The target is a nucleotidyltransferase domain-containing protein from Chloroflexota.

Target sequence: MSVRIWKADRQRIQSGLARWLKEIIEPAREVREVWLFGSYARGEEWPGSDVDLLLIVREAEGRFEDRALRYIPLRSDLPLEIFVYTEEEARALSGQPGSLVWIAFREGQCLWRREEDPGSGE

Starting nanobody, numbered sequentially along the chain: QVQLVESGGGLVQAGGSLRLSCAASGRTSNIYRMGWYRQAPGKQRELVAAIAYSGYTDYGDFVKGRFTISRGNAKNTVYLQMNSLSVEDTAVYYCAANAQVDLSGAVGGFTNEDYWGQGTQVTVSS

Structure prediction before any mutation:
């Protein structure tokens, strides 16, 4: 795999994420934060790696494994793996070593936060 | 850019306490996480504590409840309350911050902008 091909795939993923944030995440008012974690956050990805995303939402409905369906883009080949936790769940899990939330906070980076009044809800 | 200034280090006897402070200045609006790392001579730098803008915290395993990270009212200051100190806690403590990058650029989005303070020495005597 040449460095040029790898860089082009990374740019495609980056552009796709920016579009996904604008088209899917910004309109979904329940979404508070989006965190990138896993290989992409560590800079260890290869072409074809999943893009691991943690969404923290104000509230969620249905079974845990079905929550991500709302955020999957309809017309994109992005290899997104989306995990959705409520704010309450994320707060509890952030203190549990090995949980996805703990991993995302420790190793990941925040790609997007919904802007709110200073001091709201903390 | 972001500048980080630590304070509060020094010499303390085992069993004692110290409170470290770190103030961020400059372009701070994109900071999403601040924290403390430490490095003793001959050892790798290791996480002590970190706090996200949203309030989530993480601690290194060695902390075992002895240290507490908190954020000041101005959001650009973090504190590390260190209790029950032992000689193994002797190290240089560095403030660190991570800032969001703009995904719209030709390069970026997957690399944090990391900022580091100059470090403050904590020495625990027996």
């Amino acid at each position: 795999m040449s460095v040029r091909i790898w860089k082009a795939d990374r740019q495609r993923i980056q552009s796709g994420l920016a579009r996904w944030l604008k088209e899917i995440i910004e309109p979904a008012r329940e979404v508070r934060e989006v965190w990138l974690f896993g290989s992409y956050a560590r800079g260890e990805e290869w072409p074809g790696s999943d893009v691991d995303l943690l969404l923290i939402v104000r509230e969620a409905e249905g079974r845990f494994e079905d929550r991500a369906l709302r955020y999957i883009p309809l017309r994109s080949d992005l290899p997104l793996e989306i995990f959705v936790y409520t704010e309450e769940e994320a707060r509890a899990l952030s203190g549990q070593p090995g949980s996805l939330v703990w991993i995302a906070f420790r190793e990941g980076q925040c790609l997007w936060r919904r802007e709110e009044d200073p001091g709201s809800g903390e | 850019q972001v500048q980080l200034v630590e304070s509060g280090g020094g010499l303390v006897q085992a069993g004692g306490s110290l409170r470290l402070s770190c103030a961020a200045s400059g372009r701070t609006s994109n900071i999403y996480r601040m924290g403390w790392y430490r490095q003793a001579p001959g050892k790798q730098r290791e996480l002590v504590a970190a706090i996200a803008y949203s309030g989530y915290t993480d601690y290194g395993d060695f902390v075992k409840g002895r240290f507490t990270i908190s954020r000041g009212n101005a959001k650009n200051t973090v504190y590390l309350q260190m209790n029950s100190l032992s000689v193994e806690d002797t190290a240089v403590y560095y403030c660190a911050a991570n800032a969001q990058v703009d995904l719209s650029g030709a390069v970026g989005g997957f690399t944090n902008e990391d900022y580091w303070g100059q470090g403050t020495q904590v020495t625990v005597s027996s």

Every effect below comes from comparing how a model rates predicted interfaces, so structures and outcomes alike are computed rather than measured.

## Mutant 1: R33A

R33A, in CDR1, ranks lower than the starting design, which remains the running best. The binder's R33 hydrogen-bonds to the backbone of target F105 and G108 and also rests against F105. Alanine has neither the reach nor the side-chain donors to do this, and the model can no longer place the binder with confidence. The arginine probably helps fix the binder's position on the target.

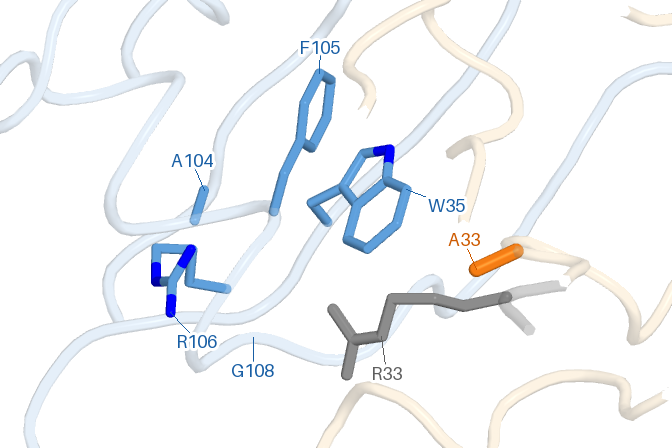
R33A near target F105 and G108, with the old side chain in gray, the new one in orange and target residues in blue. Here and below, any dashes link polar atoms that lie close in one sampled model; the discussion ignores those that don't recur across predictions.

## Mutant 2: T111Q

The CDR3 swap T111Q is predicted to improve binding, and this mutant becomes the running best. Threonine and glutamine both only graze target Q109. A longer polar side chain may suit this edge of the interface, but the contacts do not explain the gain.

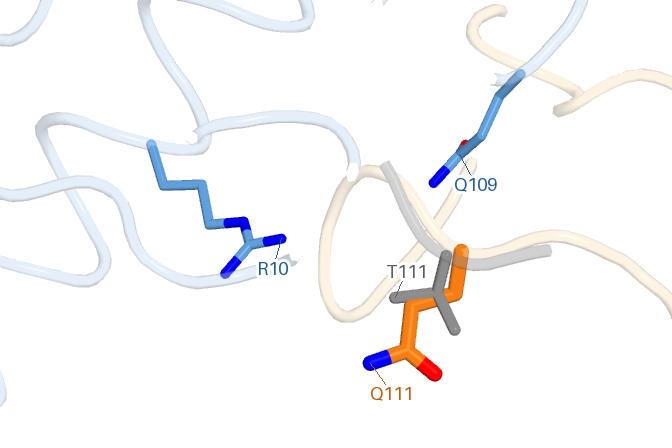
T111Q beside target R10 and Q109.

## Mutant 3: V101L + A106S

With V101L + A106S, both in CDR3, predicted binding is much weaker, and neither swap is kept. In the running best, binder V101 lightly brushes target Q109, C110 and L111, while binder A106 just reaches target Q14. The mutant has no reliable docked arrangement. Both swaps add bulk, so the loop may lack room or change shape, though the effect cannot be assigned to either one.

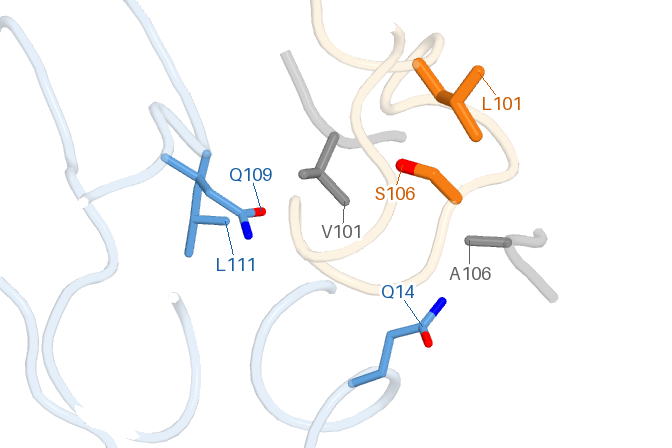
V101L + A106S laid onto the earlier design's pose, with target Q14, Q109 and L111.

## Mutant 4: G55E + D58E

G55E + D58E, in CDR2, ranks far below the running best and is dropped. Binder G55 has no consistent contact with the target, whereas D58 lies against target R106 and forms a salt bridge with it. After the swaps, the model is unsure where the binder sits, even though position 58 keeps its negative charge. Losing glycine could strain the CDR2 turn, or the longer acid at 58 could fit poorly, and this pair does not separate the possibilities.

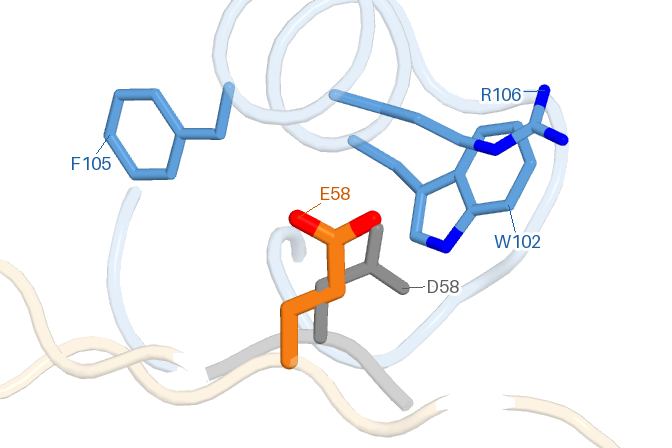
D58E with target W102, F105 and R106.

## Mutant 5: A52L + Q111T

A52L + Q111T leaves predicted binding about unchanged, so the running best stays. In CDR2, A52 makes no steady contact, while leucine reaches the aromatic rings of target W35 and F105. Nearby, binder S54 loses its hydrogen bond to target E33, and binder Y56 loses contact with target I56. Position 111 still only skims target Q109.

Q111T undoes the favorable swap from mutant 2, so a reasonable reading of the tie is that a gain from leucine offsets a loss from threonine.

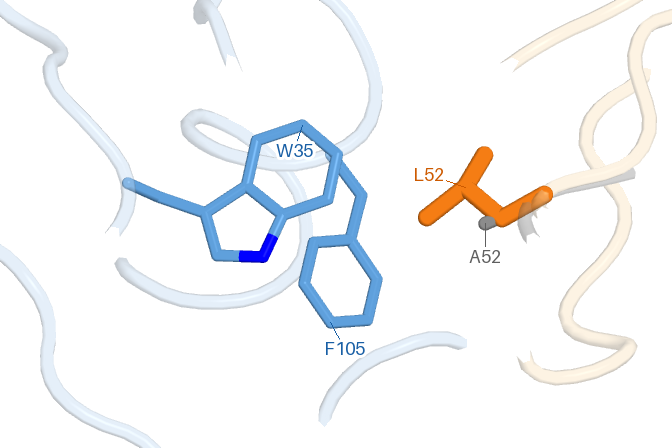
A52L next to target W35 and F105.

## Mutant 6: A52L + D58S

The CDR2 pair A52L + D58S is expected to enhance affinity, and both swaps join Q111 in the running best. L52 again settles against target W35 and F105. Serine at 58 gives up the salt bridge to target R106 and keeps only a glancing contact. The S54 and Y56 contacts lost in mutant 5 are lost here too, but binder Y53 now leans on target E33 and hydrogen-bonds to it.

Covering an aromatic patch with leucine is a plausible source of the gain, although the serine's share is unknown. The design can evidently rank higher without that salt bridge.

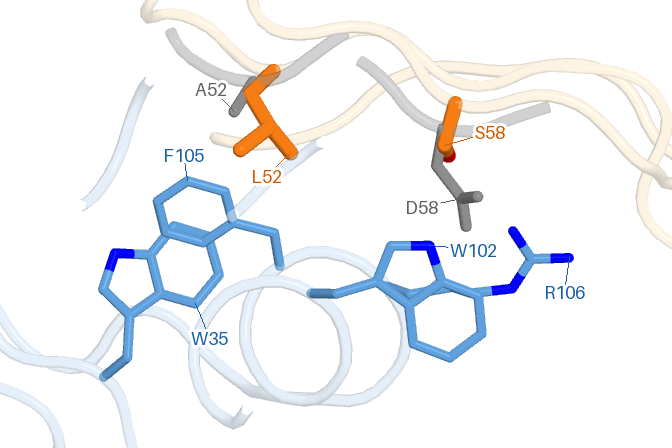
D58S and A52L with target W35, W102, F105 and R106.

## Mutant 7: Y32R + Y56K

By the model, Y32R + Y56K is far less likely to bind, and both tyrosines stay. Y32 in CDR1 sits against target W35, Q109 and C110, and Y56 in CDR2 against target R91, S94 and F105. With both replaced, no trustworthy complex emerges. Flexible, charged chains are probably poor substitutes for flat rings here, and the target's own arginines may repel them. Either swap, or both, could be responsible.

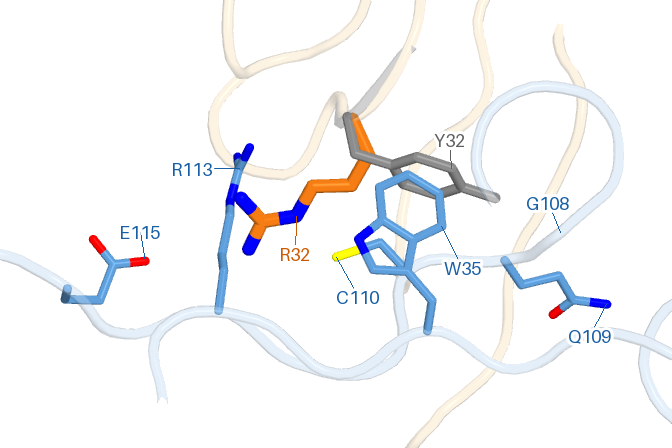
Y32R laid onto the earlier design's pose, with target W35, Q109, C110 and R113 among the residues drawn.

## Mutant 8: Q100L

Q100L, in CDR3, ranks about level with the running best and is not carried forward. The binder's glutamine contacts target C110 and hydrogen-bonds to the backbone of target L111. Leucine cannot make that bond and instead lies along target C110, L111 and W112. This looks like an even trade of a polar interaction for wider nonpolar contact.

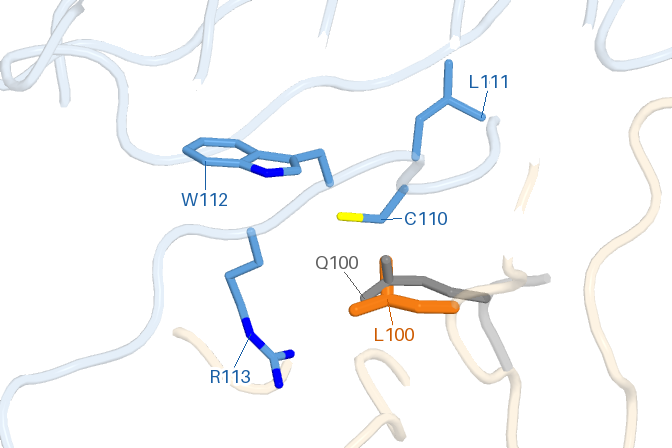
Q100L alongside target C110, L111, W112 and R113.

## Mutant 9: Y53W + Y56W

Predicted binding is much stronger with Y53W + Y56W, and this CDR2 mutant becomes the running best. At binder position 53, tryptophan loses the tyrosine's hydrogen bond to target E33, stays against E33 and R113, and extends to W35 and C110 on the target's strands. At 56, it leaves target R91, keeps S94 and F105, and gains W102 and R106. It also hydrogen-bonds to both the side chain and backbone of S94.

Elsewhere, binder S58 gains a hydrogen bond to target R106, while the backbones of binder S29 and I31 lose theirs to target R113. The larger indole rings probably cover this aromatic-rich surface more fully, but this comparison cannot divide the credit between them.

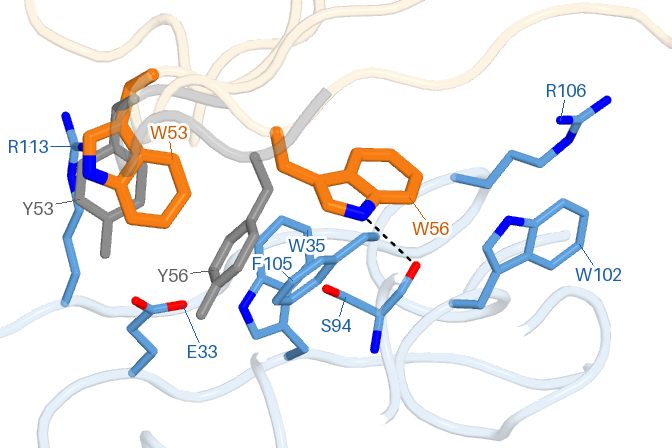
Y56W and Y53W with target E33, W35, S94, W102, F105, R106 and R113.

## Mutant 10: I31A

I31A, in CDR1, is predicted to impair binding, so isoleucine is retained. Binder I31 makes only marginal contact with target R113, and alanine has no stable contact at all. So small a loss hardly explains the result. Isoleucine may help shape the loop that presents the binder's Y32 and R33.

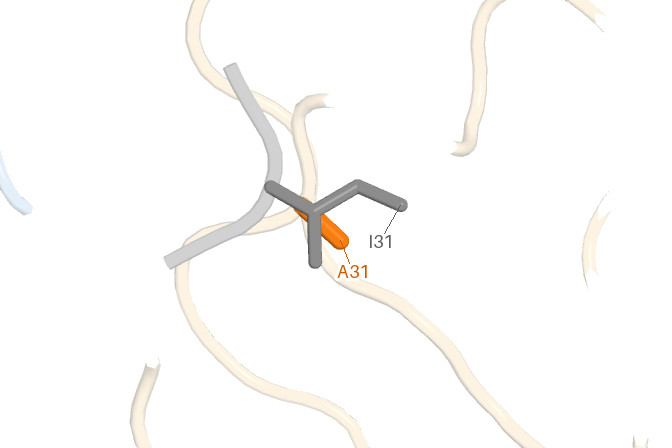
I31A, with no target residue close enough to be drawn.

## Mutant 11: G109H + Q111S

G109H + Q111S, in CDR3, makes no appreciable difference to the ranking, and the running best is unchanged. Binder G109 just grazes target Q14, and binder Q111 does the same to target Q109. Neither replacement holds a contact. These positions seem peripheral, and glutamine at 111 is apparently dispensable in this combination despite its earlier advantage over threonine.

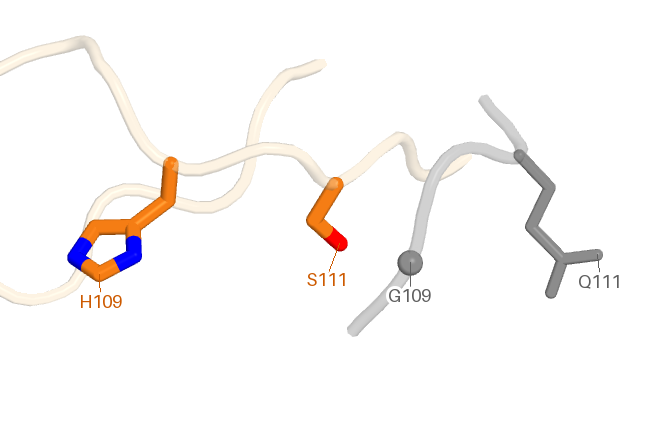
G109H + Q111S, with the old binder laid onto the new pose and no target residue near enough to be drawn.

## Mutant 12: R33T + W53S

R33T + W53S is expected to reduce affinity sharply and is discarded. In CDR1, it removes the arginine that bonds to the backbone of target F105 and G108. In CDR2, it removes the ring that spans target E33, W35, C110 and R113. The model finds no dependable placement for the mutant, presumably because short hydroxyl side chains cannot bridge those distances. Replacing R33 alone already unsettles the complex in mutant 1, so the separate cost of W53S is unclear.

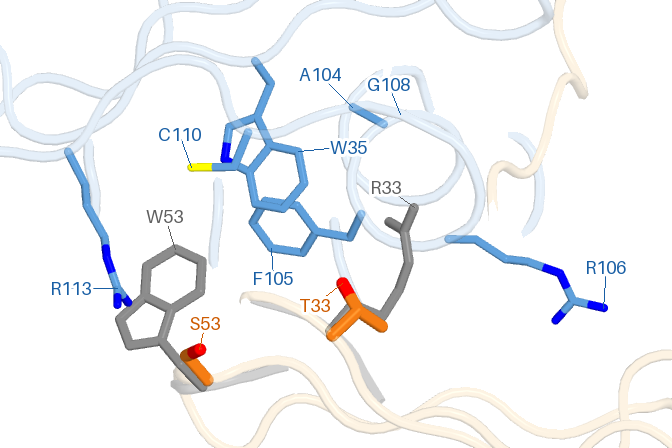
R33T + W53S laid onto the earlier design's pose, with target residues including W35, F105, G108, C110 and R113.

## Mutant 13: W56Y + S58D

W56Y + S58D, which restores two starting CDR2 residues, ranks far lower, and the running best keeps W56 and S58. Tyrosine still contacts target S94 and F105 and bonds to the S94 backbone, but it loses W102, R106 and the bond to the S94 side chain. Aspartate replaces serine's hydrogen bond to target R106 with a salt bridge, while the binder's framework residue L47 loses contact with that arginine. Binder S29 regains its backbone bond to target R113.

The restored polar interactions do not make up the difference. Reduced ring coverage at 56 is a likely cause, though D58 may contribute.

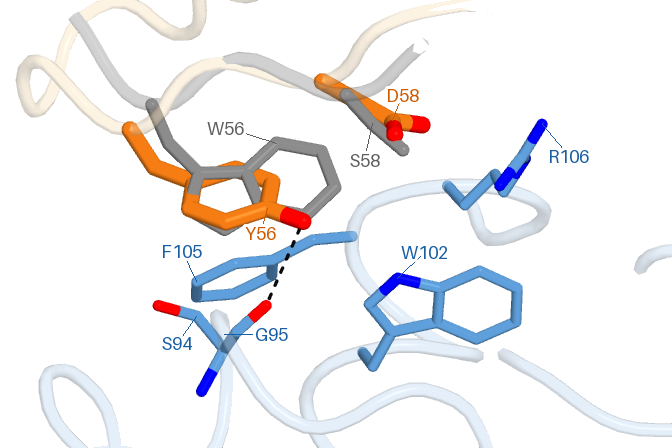
W56Y + S58D with target S94, G95, W102, F105 and R106.

## Mutant 14: W56H

With W56H alone, predicted binding is weaker, and tryptophan stays. Histidine keeps a hydrogen bond to target S94 and touches R91 and F105, but it misses W102, R106 and the bond to the S94 backbone. Binder S58 also loses its bond to target R106. Gains elsewhere, a backbone bond from binder S29 to target R113 and contact between binder L103 and target Q14, do not compensate.

This swap isolates position 56. It suggests that a ring with a hydrogen-bond donor does only part of the job, and that the indole's size matters too.

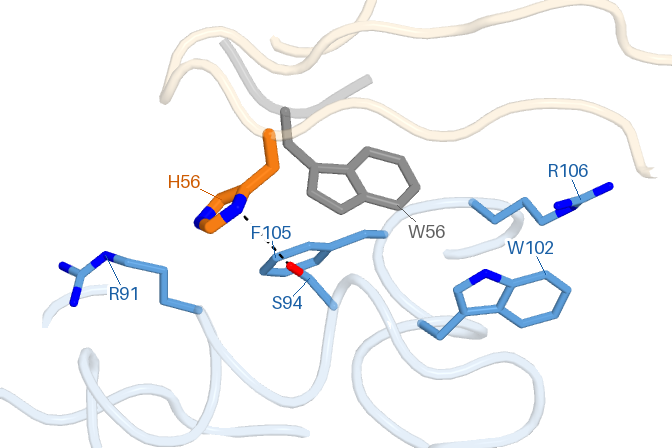
W56H among target R91, S94, W102, F105 and R106.

## Mutant 15: W56Y + Q111T

The model rates W56Y + Q111T as much less likely to bind, and neither swap is adopted. Y56 rests on target R91, S94 and F105, without tryptophan's hydrogen bonds to S94 or its reach to W102 and R106. Position 111 remains at the fringe of target Q109, and binder S29 again recovers its backbone bond to target R113. Mutants 2 and 14 suggest that both positions could contribute to the drop, although only 56 shows a clear loss of contacts.

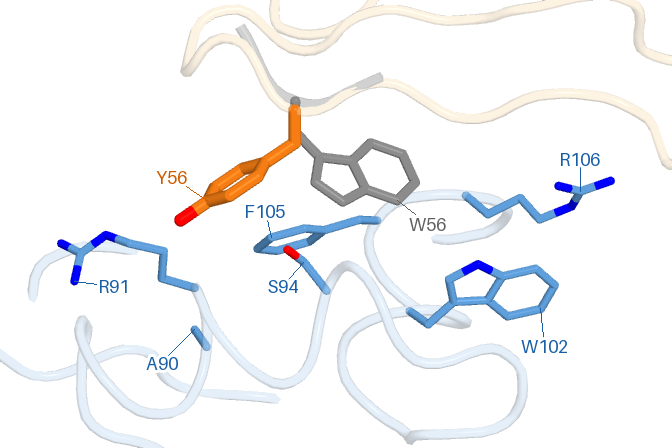
W56Y with target A90, R91, S94, W102, F105 and R106.

## Mutant 16: R33Q + N112S

R33Q + N112S is predicted to impair binding severely, leaving the running best in place. Before the swaps, binder R33 bonds to the backbone of target F105 and G108, and N112 in CDR3 lies against target Q109. Afterward, the binder's placement is too uncertain to read contacts from. Glutamine can donate hydrogen bonds, but it is shorter than arginine and uncharged, so it probably cannot hold the same site. N112S may add a cost of its own.

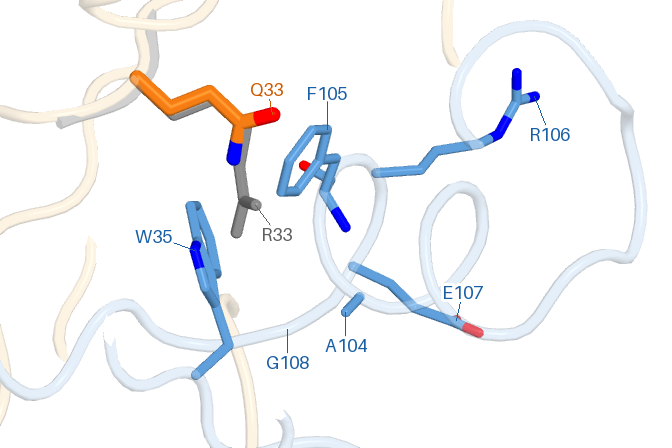
R33Q laid onto the earlier design's pose, with target W35 and the stretch from A104 to G108.

## The overall best and what the target wants

The best design is mutant 9, which carries A52L + Y53W + Y56W + D58S + T111Q relative to the start. It ranks far higher than the starting nanobody, and its interface is predicted with confidence.

Final sequence: QVQLVESGGGLVQAGGSLRLSCAASGRTSNIYRMGWYRQAPGKQRELVAAILWSGWTSYGDFVKGRFTISRGNAKNTVYLQMNSLSVEDTAVYYCAANAQVDLSGAVGGFQNEDYWGQGTQVTVSS

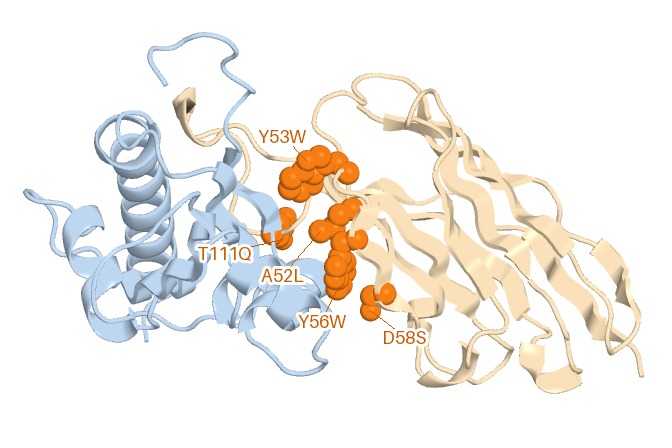
The whole final complex, with the target in pale blue, the binder in pale orange and side chains that differ from the start as orange spheres.

The predictions favor a binder that covers the target's W35, W102 and F105 with large hydrophobic side chains from CDR2: leucine at 52 and tryptophan at 53 and 56. The evidence is clearest at 56, where the indole also hydrogen-bonds to target S94. Serine at 58 is enough to engage target R106. In CDR1, they favor arginine at 33 to reach the backbone of target F105 and G108, isoleucine over alanine at 31, and probably an aromatic ring at 32.

In CDR3, binder F110 nestles among target R10, I13, Q14, L17, L36 and Y40, and binder L103 meets target A18 and L21. Both look like places to keep hydrophobic side chains, though neither is varied here. Position 100 accepts glutamine or leucine, and 111 does better with glutamine than threonine.

The predictions argue against shortening R33 or shrinking W56. They also disfavor, as pairs, positive charges at 32 and 56, glutamates at 55 and 58, and added bulk at 101 and 106.